Q: What is the target in this design problem, and what do these sequences show?
Target protein: MPHRASAKKRLRQDQKRRFRNKSVKSRLRTEENKLNRMVERGDVEAAAVQSRLLTKLLQQAAAGGVVHANRVARKQGQIDRCLDTLAKPRAS
Starting antibody, heavy then light variable domain: VH: EVQLLESGGGLVQPGGSLRLSCAASGFDFDDFLMAWVRQAPGKGLEWVSRIIPAMDTTHYADSVKGRFTISRDNSKNTLYLQMNSLRAEDTAVYYCAGYSLGARVGGRVSNQGGFDHWGQGTLVTVSS VL: DIQMTQSPSSLSASVGDRVTITCRASQSISDELAWYQQKPGKAPKLLIYKASTLHTGVPSRFSGSGSGTEFSLTISGLQPDDFATYYCQQQYDDSWTFGQGTKVEIK

The two are predicted to dock like this:
């Protein structure tokens, strides 16, 4: 009986983790889409604020095991370069 | 001088594949949102795909989603469009277009809000 | 996708005329609209972005207005160089769709 009860608990916990991970990934997509739109519009100040939120959420997702740390690091590098592009003075 | 030069068009059978290239020069390619826009003979403009610089987020028209892949190689200043499972309705001139992203100069918005750089296009014909 | 409908599909006009082309979005796109000019065999050229901002080097006889779902491009004092096809493009959502075009011809 202990072996069977253990398997049932594990199944329930796996289903809970799947739903939580799906919610975290959905939030990440939503906030990244917001950043993308701010970048496309050239809104440097809004993009900077949004990038800090997205960076925080990515770090939390990595800490929670939802997203691999290597993927988070790559995305953060992309975000940083994107903001550098927006902040770069244009030749007149 | 900014230049965008498309290549890789040609005649291909339905179900075939082509890879289009767009060579860029005269500007900092890494800072540009890039897109493919197509125009069937005698028809209007149709947006196909775009890719955001650095973030590399991609978007596709529903008509090409799953069949076409946009990509960029900043080390070569080149934009690509991989076209698979081609259909007769994909027959068009394919334009490469650039949309500058950048900071305001002197507190004014400089060149923000539209595709201000275009190539001359490359023809793709999908026919038996 | 957001549908962009231009009106009219074509028009005939004389040099010096004032012409207005409209573009309607199937949902609000705020001011995220651009206008392009295209001549036969040539790539499009950007005229106006953010509904009303004139792109650098575009003659001042071109003007844009509108927000939400209704937009207009006006050419005041039509010149021979202005006979072309004009397209609107929304840049509001993920799919940056064009209108079907308006051809401006010599009367």

A: The target is the small ribosomal subunit protein bS20 from Planctomycetota, perhaps only one domain of it. In bacteria, bS20 binds ribosomal RNA in the small subunit. The binder is an antibody's paired variable domains, numbered here straight along each chain. All of this is computed, not measured: the structures are modelled, and each change in binding reflects how favourably a structure prediction model rates that variant's interface.

Q: Where does the antibody sit on the target?

A: On two helical stretches, roughly E32 to V44 and K75 to A87, plus the loop residues just after the second, K88 to A91. The surface is mixed: target E40 is acidic, R37, R41, R81, K88 and R90 are basic, and V39, I79 and L86 are nonpolar. In the starting model, heavy-chain R50 forms a salt bridge with target E40, heavy-chain D31 pairs with target K88, and heavy-chain M55 rests among target E32, Q78, I79 and C82. The third heavy-chain loop, CDR-H3, runs along the target's T85 to R90.

Q: Take heavy-chain G102R, in CDR-H3. Is it true, as my colleague thinks, that this mutant binds the target more poorly than the baseline?

A: No, it is predicted to bind far more strongly, and R102 joins the baseline. G102 only grazes target T85, L86 and R90. R102 lies against target K88, P89 and R90, even though its charge matches that of nearby K88. Neighbouring heavy-chain A103 gives up its packing on target A87 and K88. The likely reason is that a long side chain offers contact surface that glycine lacks.

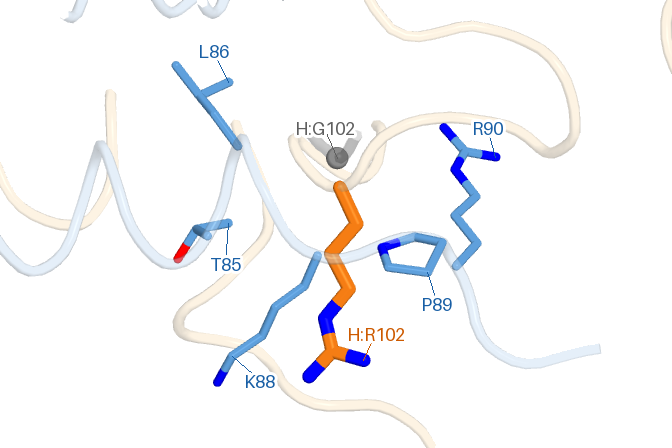
Close-up of heavy-chain G102R, with the old side chain gray, the new one orange and target residues T85, L86, K88, P89 and R90 blue. Each close-up shows one of several predicted models, with close polar atoms joined by dashes; the text counts only contacts that most of the models share.

Q: Next door is heavy-chain A103W. What is the expected effect on binding, in short?

A: Expected to diminish it, by a large margin, so A103 stays. In the baseline, A103 makes light contact with target L86 and K88. The model does not place W103 reliably, so there are no new contacts to interpret. The cause stays open: the contacts don't show whether tryptophan's size is to blame.

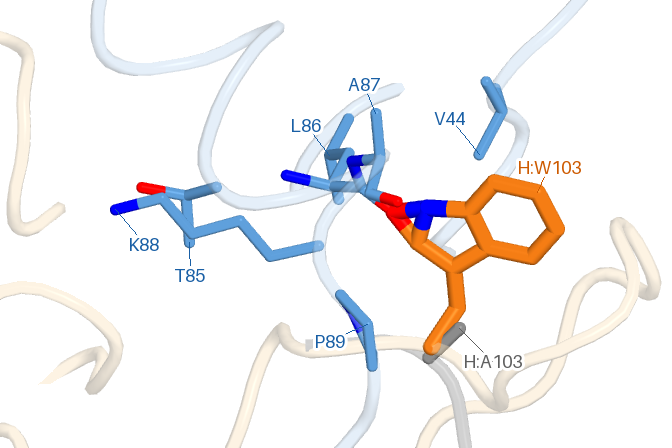
Close-up of heavy-chain A103W, with target residues V44, T85, L86, A87, K88 and P89.

Q: Is the interaction with the target likely to be reinforced by heavy-chain L101F, also in CDR-H3?

A: No, it is likely badly undermined, and the baseline keeps L101. That leucine packs against target V39, one nonpolar side chain on another. F101 has no trustworthy modelled position. Phenylalanine is nonpolar too, so greasiness alone does not seem to be enough here; leucine's particular size may matter.

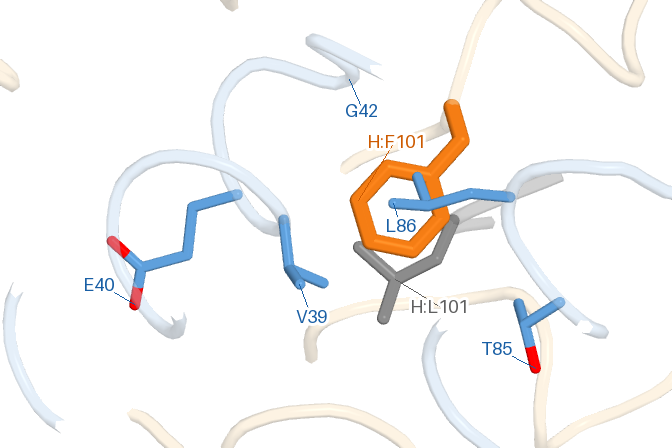
Close-up of heavy-chain L101F, with target residues V39, E40, G42, T85 and L86.

Q: True or false: heavy-chain R102K would boost the binder's affinity for the target.

A: False; predicted affinity goes down, clearly though not drastically, and R102 stays. R102 touches target K88, P89 and R90, whereas K102 keeps only the contact with K88. Both side chains are positively charged, so charge is unlikely to explain the drop. The lost contact with P89 and R90 is the more plausible reason.

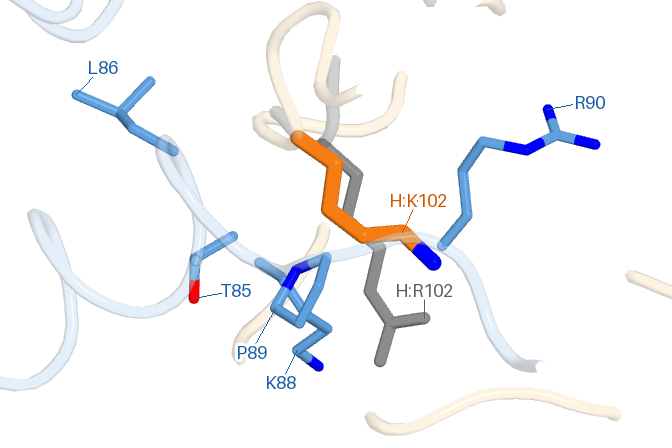
Close-up of heavy-chain R102K, with target residues T85, L86, K88, P89 and R90.

Q: Now CDR-H2, with heavy-chain M55N. My colleague expects this mutant to bind more poorly than the baseline. Is that right?

A: Yes, the prediction agrees, and the loss is large; M55 stays. M55 packs on target E32, N36, Q78, I79 and C82. N55 gains a hydrogen bond to target N36 but otherwise packs only on Q78. New contacts from heavy-chain L101 to target E40 and from heavy-chain N111 to target G42 don't rescue it. Probably the short, polar asparagine cannot replace methionine's broad nonpolar contact.

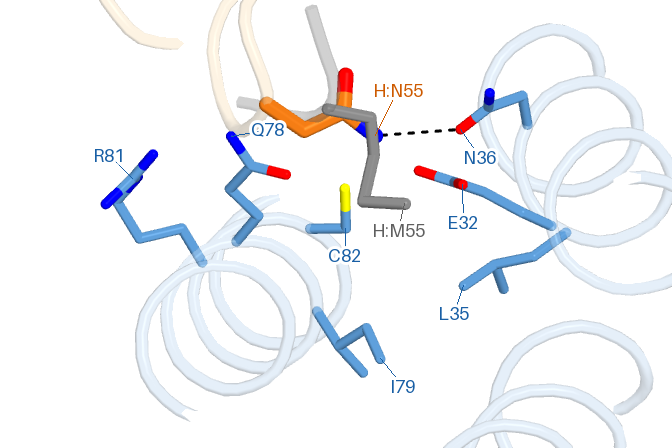
Close-up of heavy-chain M55N, with target residues E32, L35, N36, Q78, I79, R81 and C82.

Q: What is the expected effect of heavy-chain R50W, in the same loop?

A: Expected to diminish binding severely, so the baseline keeps R50. That arginine forms a salt bridge with target E40. W50 has no dependable modelled pose, so its own contacts can't be described. What is certain is that tryptophan carries no charge to pair with an acidic residue, and that is the likeliest cause.

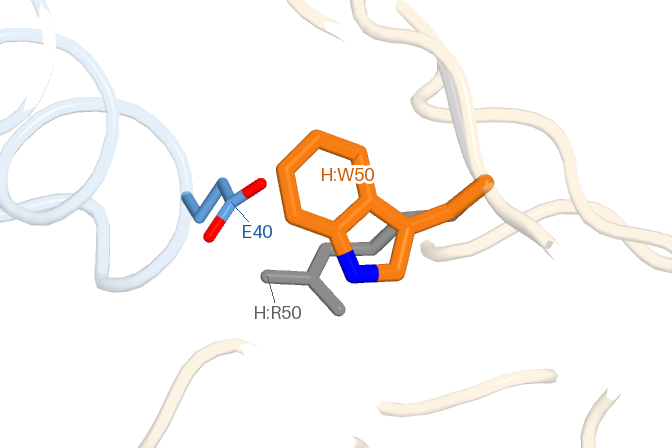
Close-up of heavy-chain R50W, the mutant laid onto the earlier design's pose, with target residue E40.

Q: Is heavy-chain S110N, back in CDR-H3, likely to reinforce the interaction?

A: No, predicted binding is likely left as it is, and S110 stays. S110 has only slight contact with target G42, and N110 packs on it more fully. Elsewhere, target Q78 loses its packing with heavy-chain A54 and a hydrogen bond from heavy-chain D56. The small local gain may simply be offset by those losses.

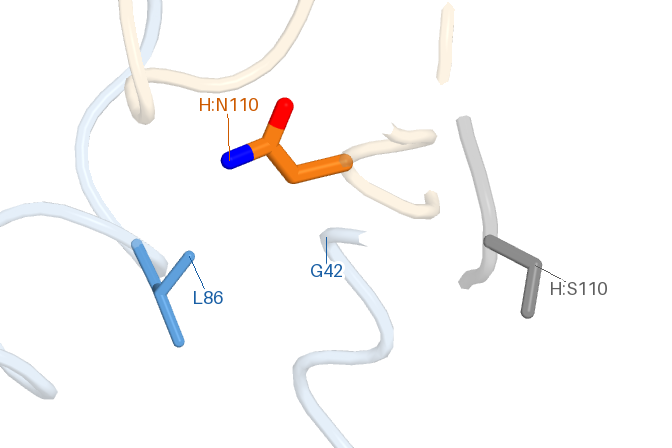
Close-up of heavy-chain S110N, the old binder laid onto the new pose, with target residues G42 and L86.

Q: On the other chain, true or false: light-chain Y92I, in CDR-L3, would boost affinity.

A: False; predicted affinity stays level, and Y92 is kept. In the baseline, the backbone of Y92 hydrogen-bonds to target R41; in the mutant, the backbone of I92 bonds to target R37 instead. Light-chain E32 loses its salt bridge with target R41, and heavy-chain A54 its packing on Q78. Since residue 92 bonds through its backbone in both, the side chain itself may matter little.

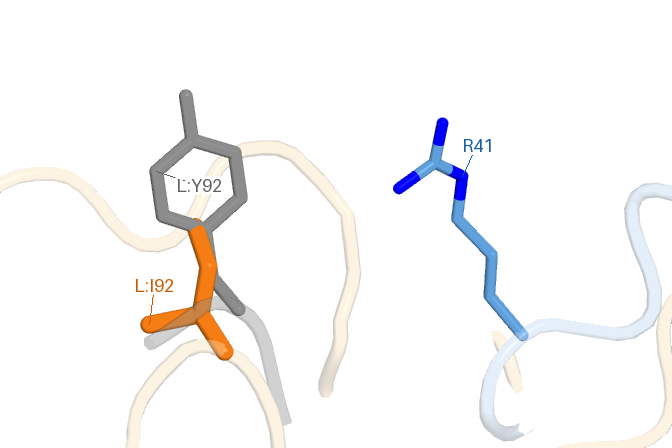
Close-up of light-chain Y92I, with target residue R41.

Q: Return to heavy-chain 103, this time as A103V. Is it true that this mutant binds more poorly than the baseline?

A: Yes, much more poorly by prediction, so A103 remains. The alanine's slight contact with target L86 and K88 gives way to an equally slight one with R90. Heavy-chain D31 also loses its hydrogen bond to target T85, and heavy-chain A54 its packing on Q78. Valine is only a little larger and just as nonpolar, and the contacts don't fully explain so large a drop.

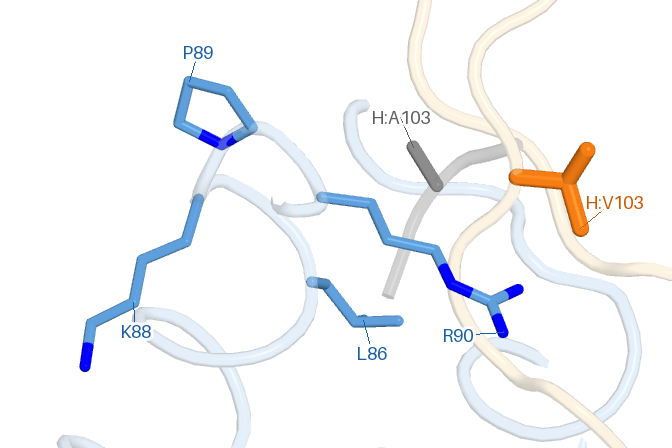
Close-up of heavy-chain A103V, with target residues L86, K88, P89 and R90.

Q: And heavy-chain L33N, in CDR-H1: what effect on binding is expected?

A: Expected to diminish it greatly, and L33 stays. The leucine packs against target E40, close to where heavy-chain R50 makes its salt bridge. The model gives N33 no reliable position. Asparagine is shorter and polar, so the likely loss is the nonpolar contact that leucine provides beside E40.

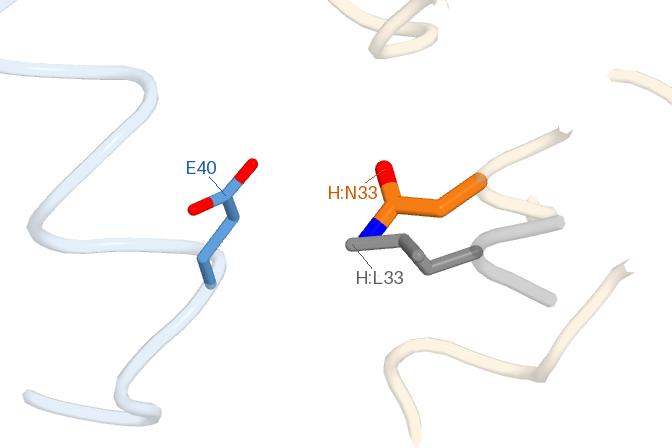
Close-up of heavy-chain L33N, with target residue E40.

Q: Is the interaction likely to be reinforced by heavy-chain G113N, towards the end of CDR-H3?

A: Yes, likely reinforced, by a clear but not large step in the prediction; N113 joins R102 in the baseline. G113 has no steady contact with the target, while N113 lightly touches target E40 and R41. The backbone of neighbouring heavy-chain Q112 also gains a hydrogen bond to target R90, and heavy-chain A54 loses its packing on Q78. The new contacts may account for the gain, but they are thin evidence.

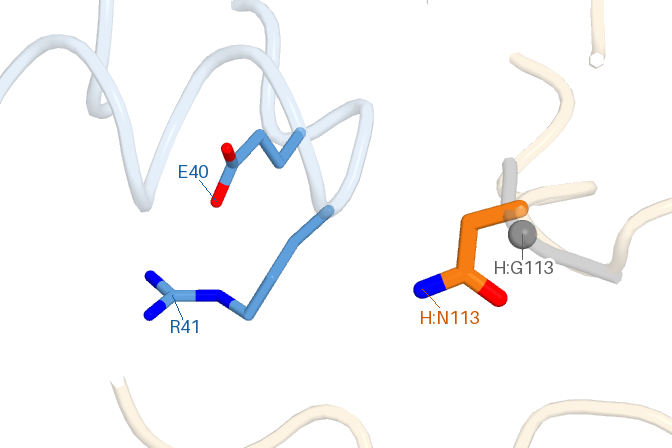
Close-up of heavy-chain G113N, with target residues E40 and R41.

Q: True or false: from that baseline, heavy-chain N111F would raise affinity for the target.

A: False; predicted affinity is about level, and N111 stays. N111 lightly touches target R41 and G42, whereas F111 packs on E40, R41 and G42. Against that, the backbone of heavy-chain S100 loses its hydrogen bond to target R90, and light-chain K50 loses one to the backbone of R41. The extra aromatic contact is perhaps cancelled by the lost hydrogen bonds.

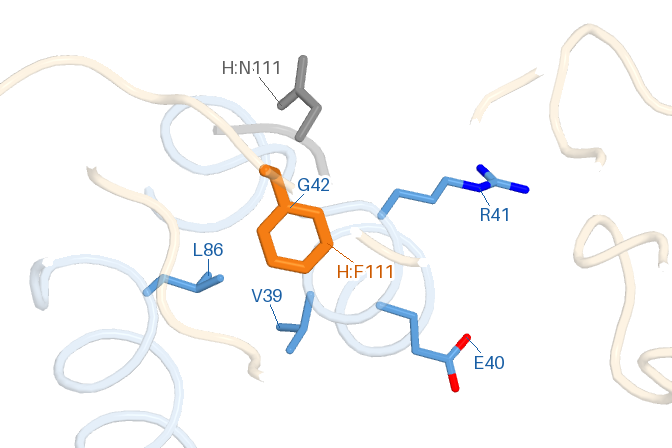
Close-up of heavy-chain N111F, with target residues V39, E40, R41, G42 and L86.

Q: My colleague thinks the heavy-chain S110L mutant binds more poorly than the baseline. Is that so?

A: No, predicted binding is comparable, and S110 is retained. The serine lightly touches target G42 and R90, while L110 packs on R90. Heavy-chain R104 gives up its packing on target K88. Like asparagine at this position, leucine adds contact without a predicted benefit, so the spot appears tolerant rather than decisive.

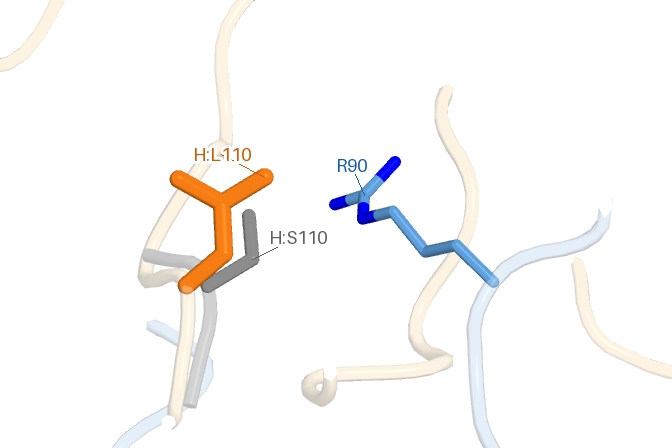
Close-up of heavy-chain S110L, with target residue R90.

Q: In CDR-H2, what is the expected effect of heavy-chain H59Y?

A: Expected to enhance binding, plainly though not hugely, so Y59 joins R102 and N113 in the baseline. H59 only brushes target E40, whereas Y59 hydrogen-bonds to target N33, N36 and R37. Heavy-chain R104 also gains a hydrogen bond to the backbone of target A87, while heavy-chain T57 loses its packing on N36. Tyrosine's hydroxyl probably suits this polar patch.

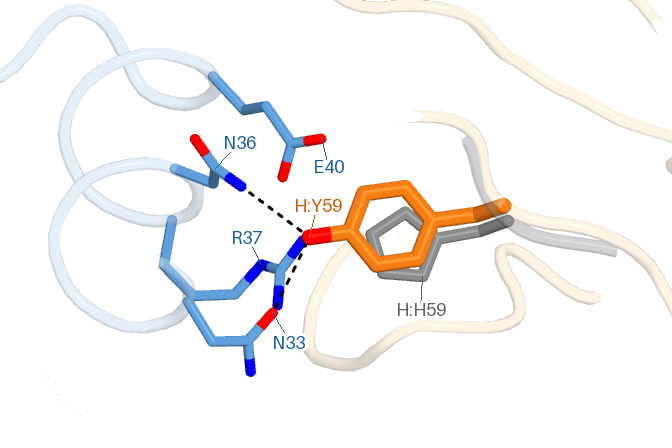
Close-up of heavy-chain H59Y, with target residues N33, N36, R37 and E40.

Q: Is light-chain E32I, in CDR-L1, likely to reinforce the interaction?

A: No, predicted binding is likely left as is, and E32 stays. E32 both packs on target R41 and forms a salt bridge with it; I32 keeps only the packing. The backbone of light-chain Y92 gains a hydrogen bond to R41. Light-chain K50 loses one to the backbone of R41, and heavy-chain R104 one to the backbone of A87. The salt bridge seems to contribute little, perhaps because the packing survives without it.

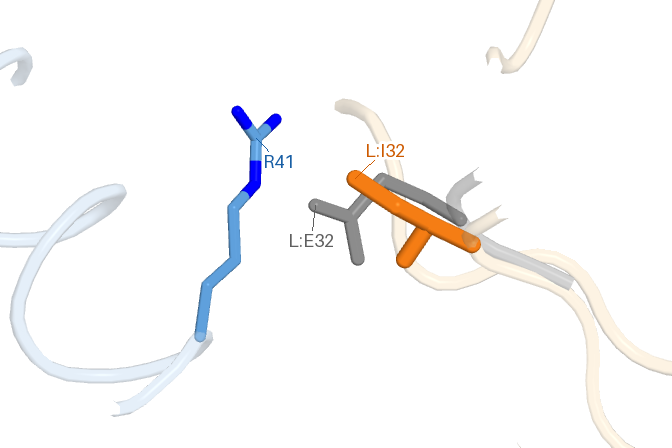
Close-up of light-chain E32I, with target residue R41.

Q: True or false: heavy-chain A103Y would boost affinity.

A: False; predicted affinity stays level, and A103 is kept. A103 packs on target L86 and shares backbone-to-backbone hydrogen bonds with L86 and K88. Y103 packs on A87, K88 and P89, with its backbone bonds now to K88 and R90. Heavy-chain D116 gains a salt bridge with target R90, but heavy-chain R104 loses its contacts with A87 and a backbone bond to K88. These changes may balance out. Size alone can't be the rule at 103, since the smaller valine is predicted to do far worse, although in an earlier baseline.

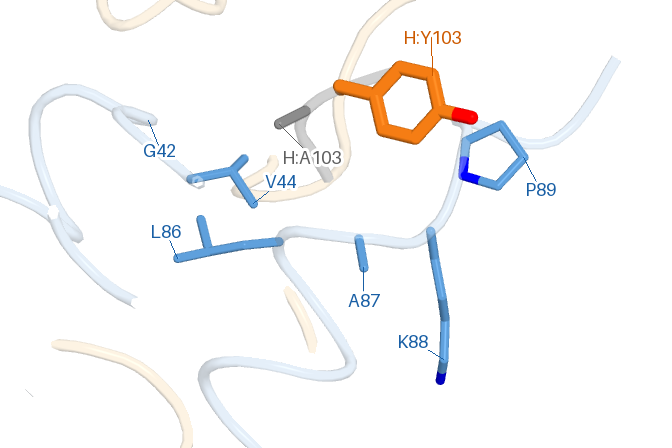
Close-up of heavy-chain A103Y, with target residues G42, V44, L86, A87, K88 and P89.

Q: Consider heavy-chain L101E. Does this mutant bind more poorly than the baseline, as my colleague believes?

A: Yes, far more poorly by prediction, and L101 stays. E101 still packs on target V39, as leucine does, but it probably sets a charge against a nonpolar residue. Heavy-chain M55 gains packing on target L35 and a backbone hydrogen bond to Q78. Meanwhile heavy-chain D31 loses its hydrogen bond to T85, the S100 backbone its bond to R90, and R102 its packing on P89.

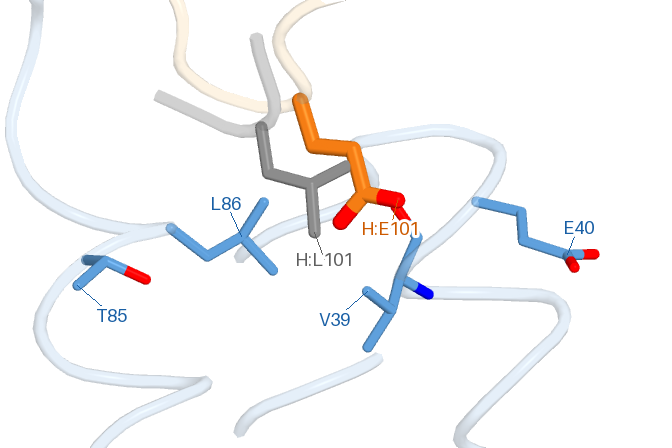
Close-up of heavy-chain L101E, with target residues V39, E40, T85 and L86.

Q: What is the expected effect of heavy-chain N113G, which puts the original glycine back?

A: Expected to have no real effect, so N113 simply stays. N113 lightly touches target E40 and R41; G113 touches only E40. Heavy-chain Q112 gains packing on R41 and G42 but loses its backbone hydrogen bond to R90. Heavy-chain A103 gains packing on G42, while S100 loses its backbone bond to R90 and R104 its packing on P89. Asparagine's earlier predicted advantage over glycine is therefore not seen once Y59 is present.

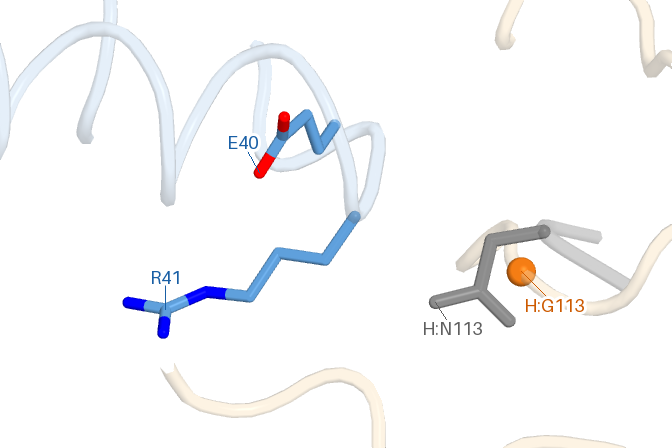
Close-up of heavy-chain N113G, with target residues E40 and R41.

Q: Which design comes out best overall?

A: The one carrying heavy-chain G102R, G113N and H59Y, with the light chain unchanged. It is predicted to bind far better than the starting antibody, though whether it really binds is unknown.
Best design, heavy then light variable domain: VH: EVQLLESGGGLVQPGGSLRLSCAASGFDFDDFLMAWVRQAPGKGLEWVSRIIPAMDTTYYADSVKGRFTISRDNSKNTLYLQMNSLRAEDTAVYYCAGYSLRARVGGRVSNQNGFDHWGQGTLVTVSS VL: DIQMTQSPSSLSASVGDRVTITCRASQSISDELAWYQQKPGKAPKLLIYKASTLHTGVPSRFSGSGSGTEFSLTISGLQPDDFATYYCQQQYDDSWTFGQGTKVEIK

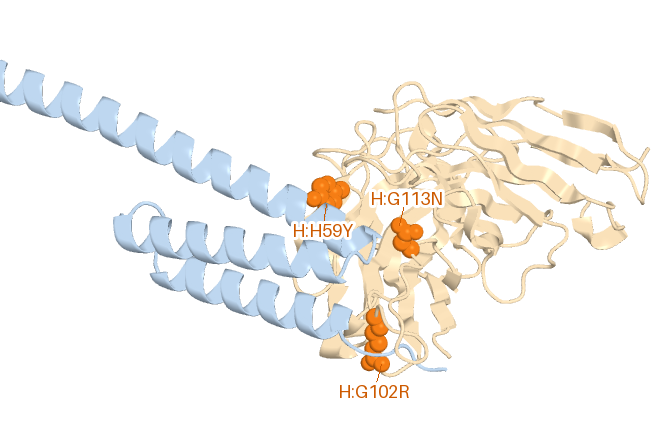
The whole final complex, with the target pale blue, the binder pale orange and the side chains that differ from the start shown as orange spheres.

Q: What, then, does this target want from a binder?

A: The predictions favor a heavy chain that matches each patch of the surface in kind. Facing target E40, they favor a positive charge at 50 and a nonpolar leucine at 33; tryptophan and asparagine, respectively, are predicted to fail there. Over target E32, Q78, I79 and C82, they favor a long nonpolar side chain at 55, and short, polar asparagine is a poor substitute. Near target N33, N36 and R37, tyrosine at 59 is favored for its hydrogen bonds.

In CDR-H3, leucine at 101 suits target V39, and both a bulkier aromatic and an acid are best avoided. Arginine at 102 is favored over glycine and lysine, apparently for its reach across K88, P89 and R90 rather than for its charge. At 103, alanine is the safe choice: valine and tryptophan are predicted to be very harmful and tyrosine neutral, with no simple rule to connect them.

Other positions look forgiving. Heavy-chain 110 and 111 and light-chain 32 and 92 accept the changes tried with little predicted effect, and asparagine at 113 has only conditional support. Extra contact at such places is no guarantee of stronger predicted binding. Heavy-chain D31, with its salt bridge to target K88, also looks useful in the model, but no substitution there tests it.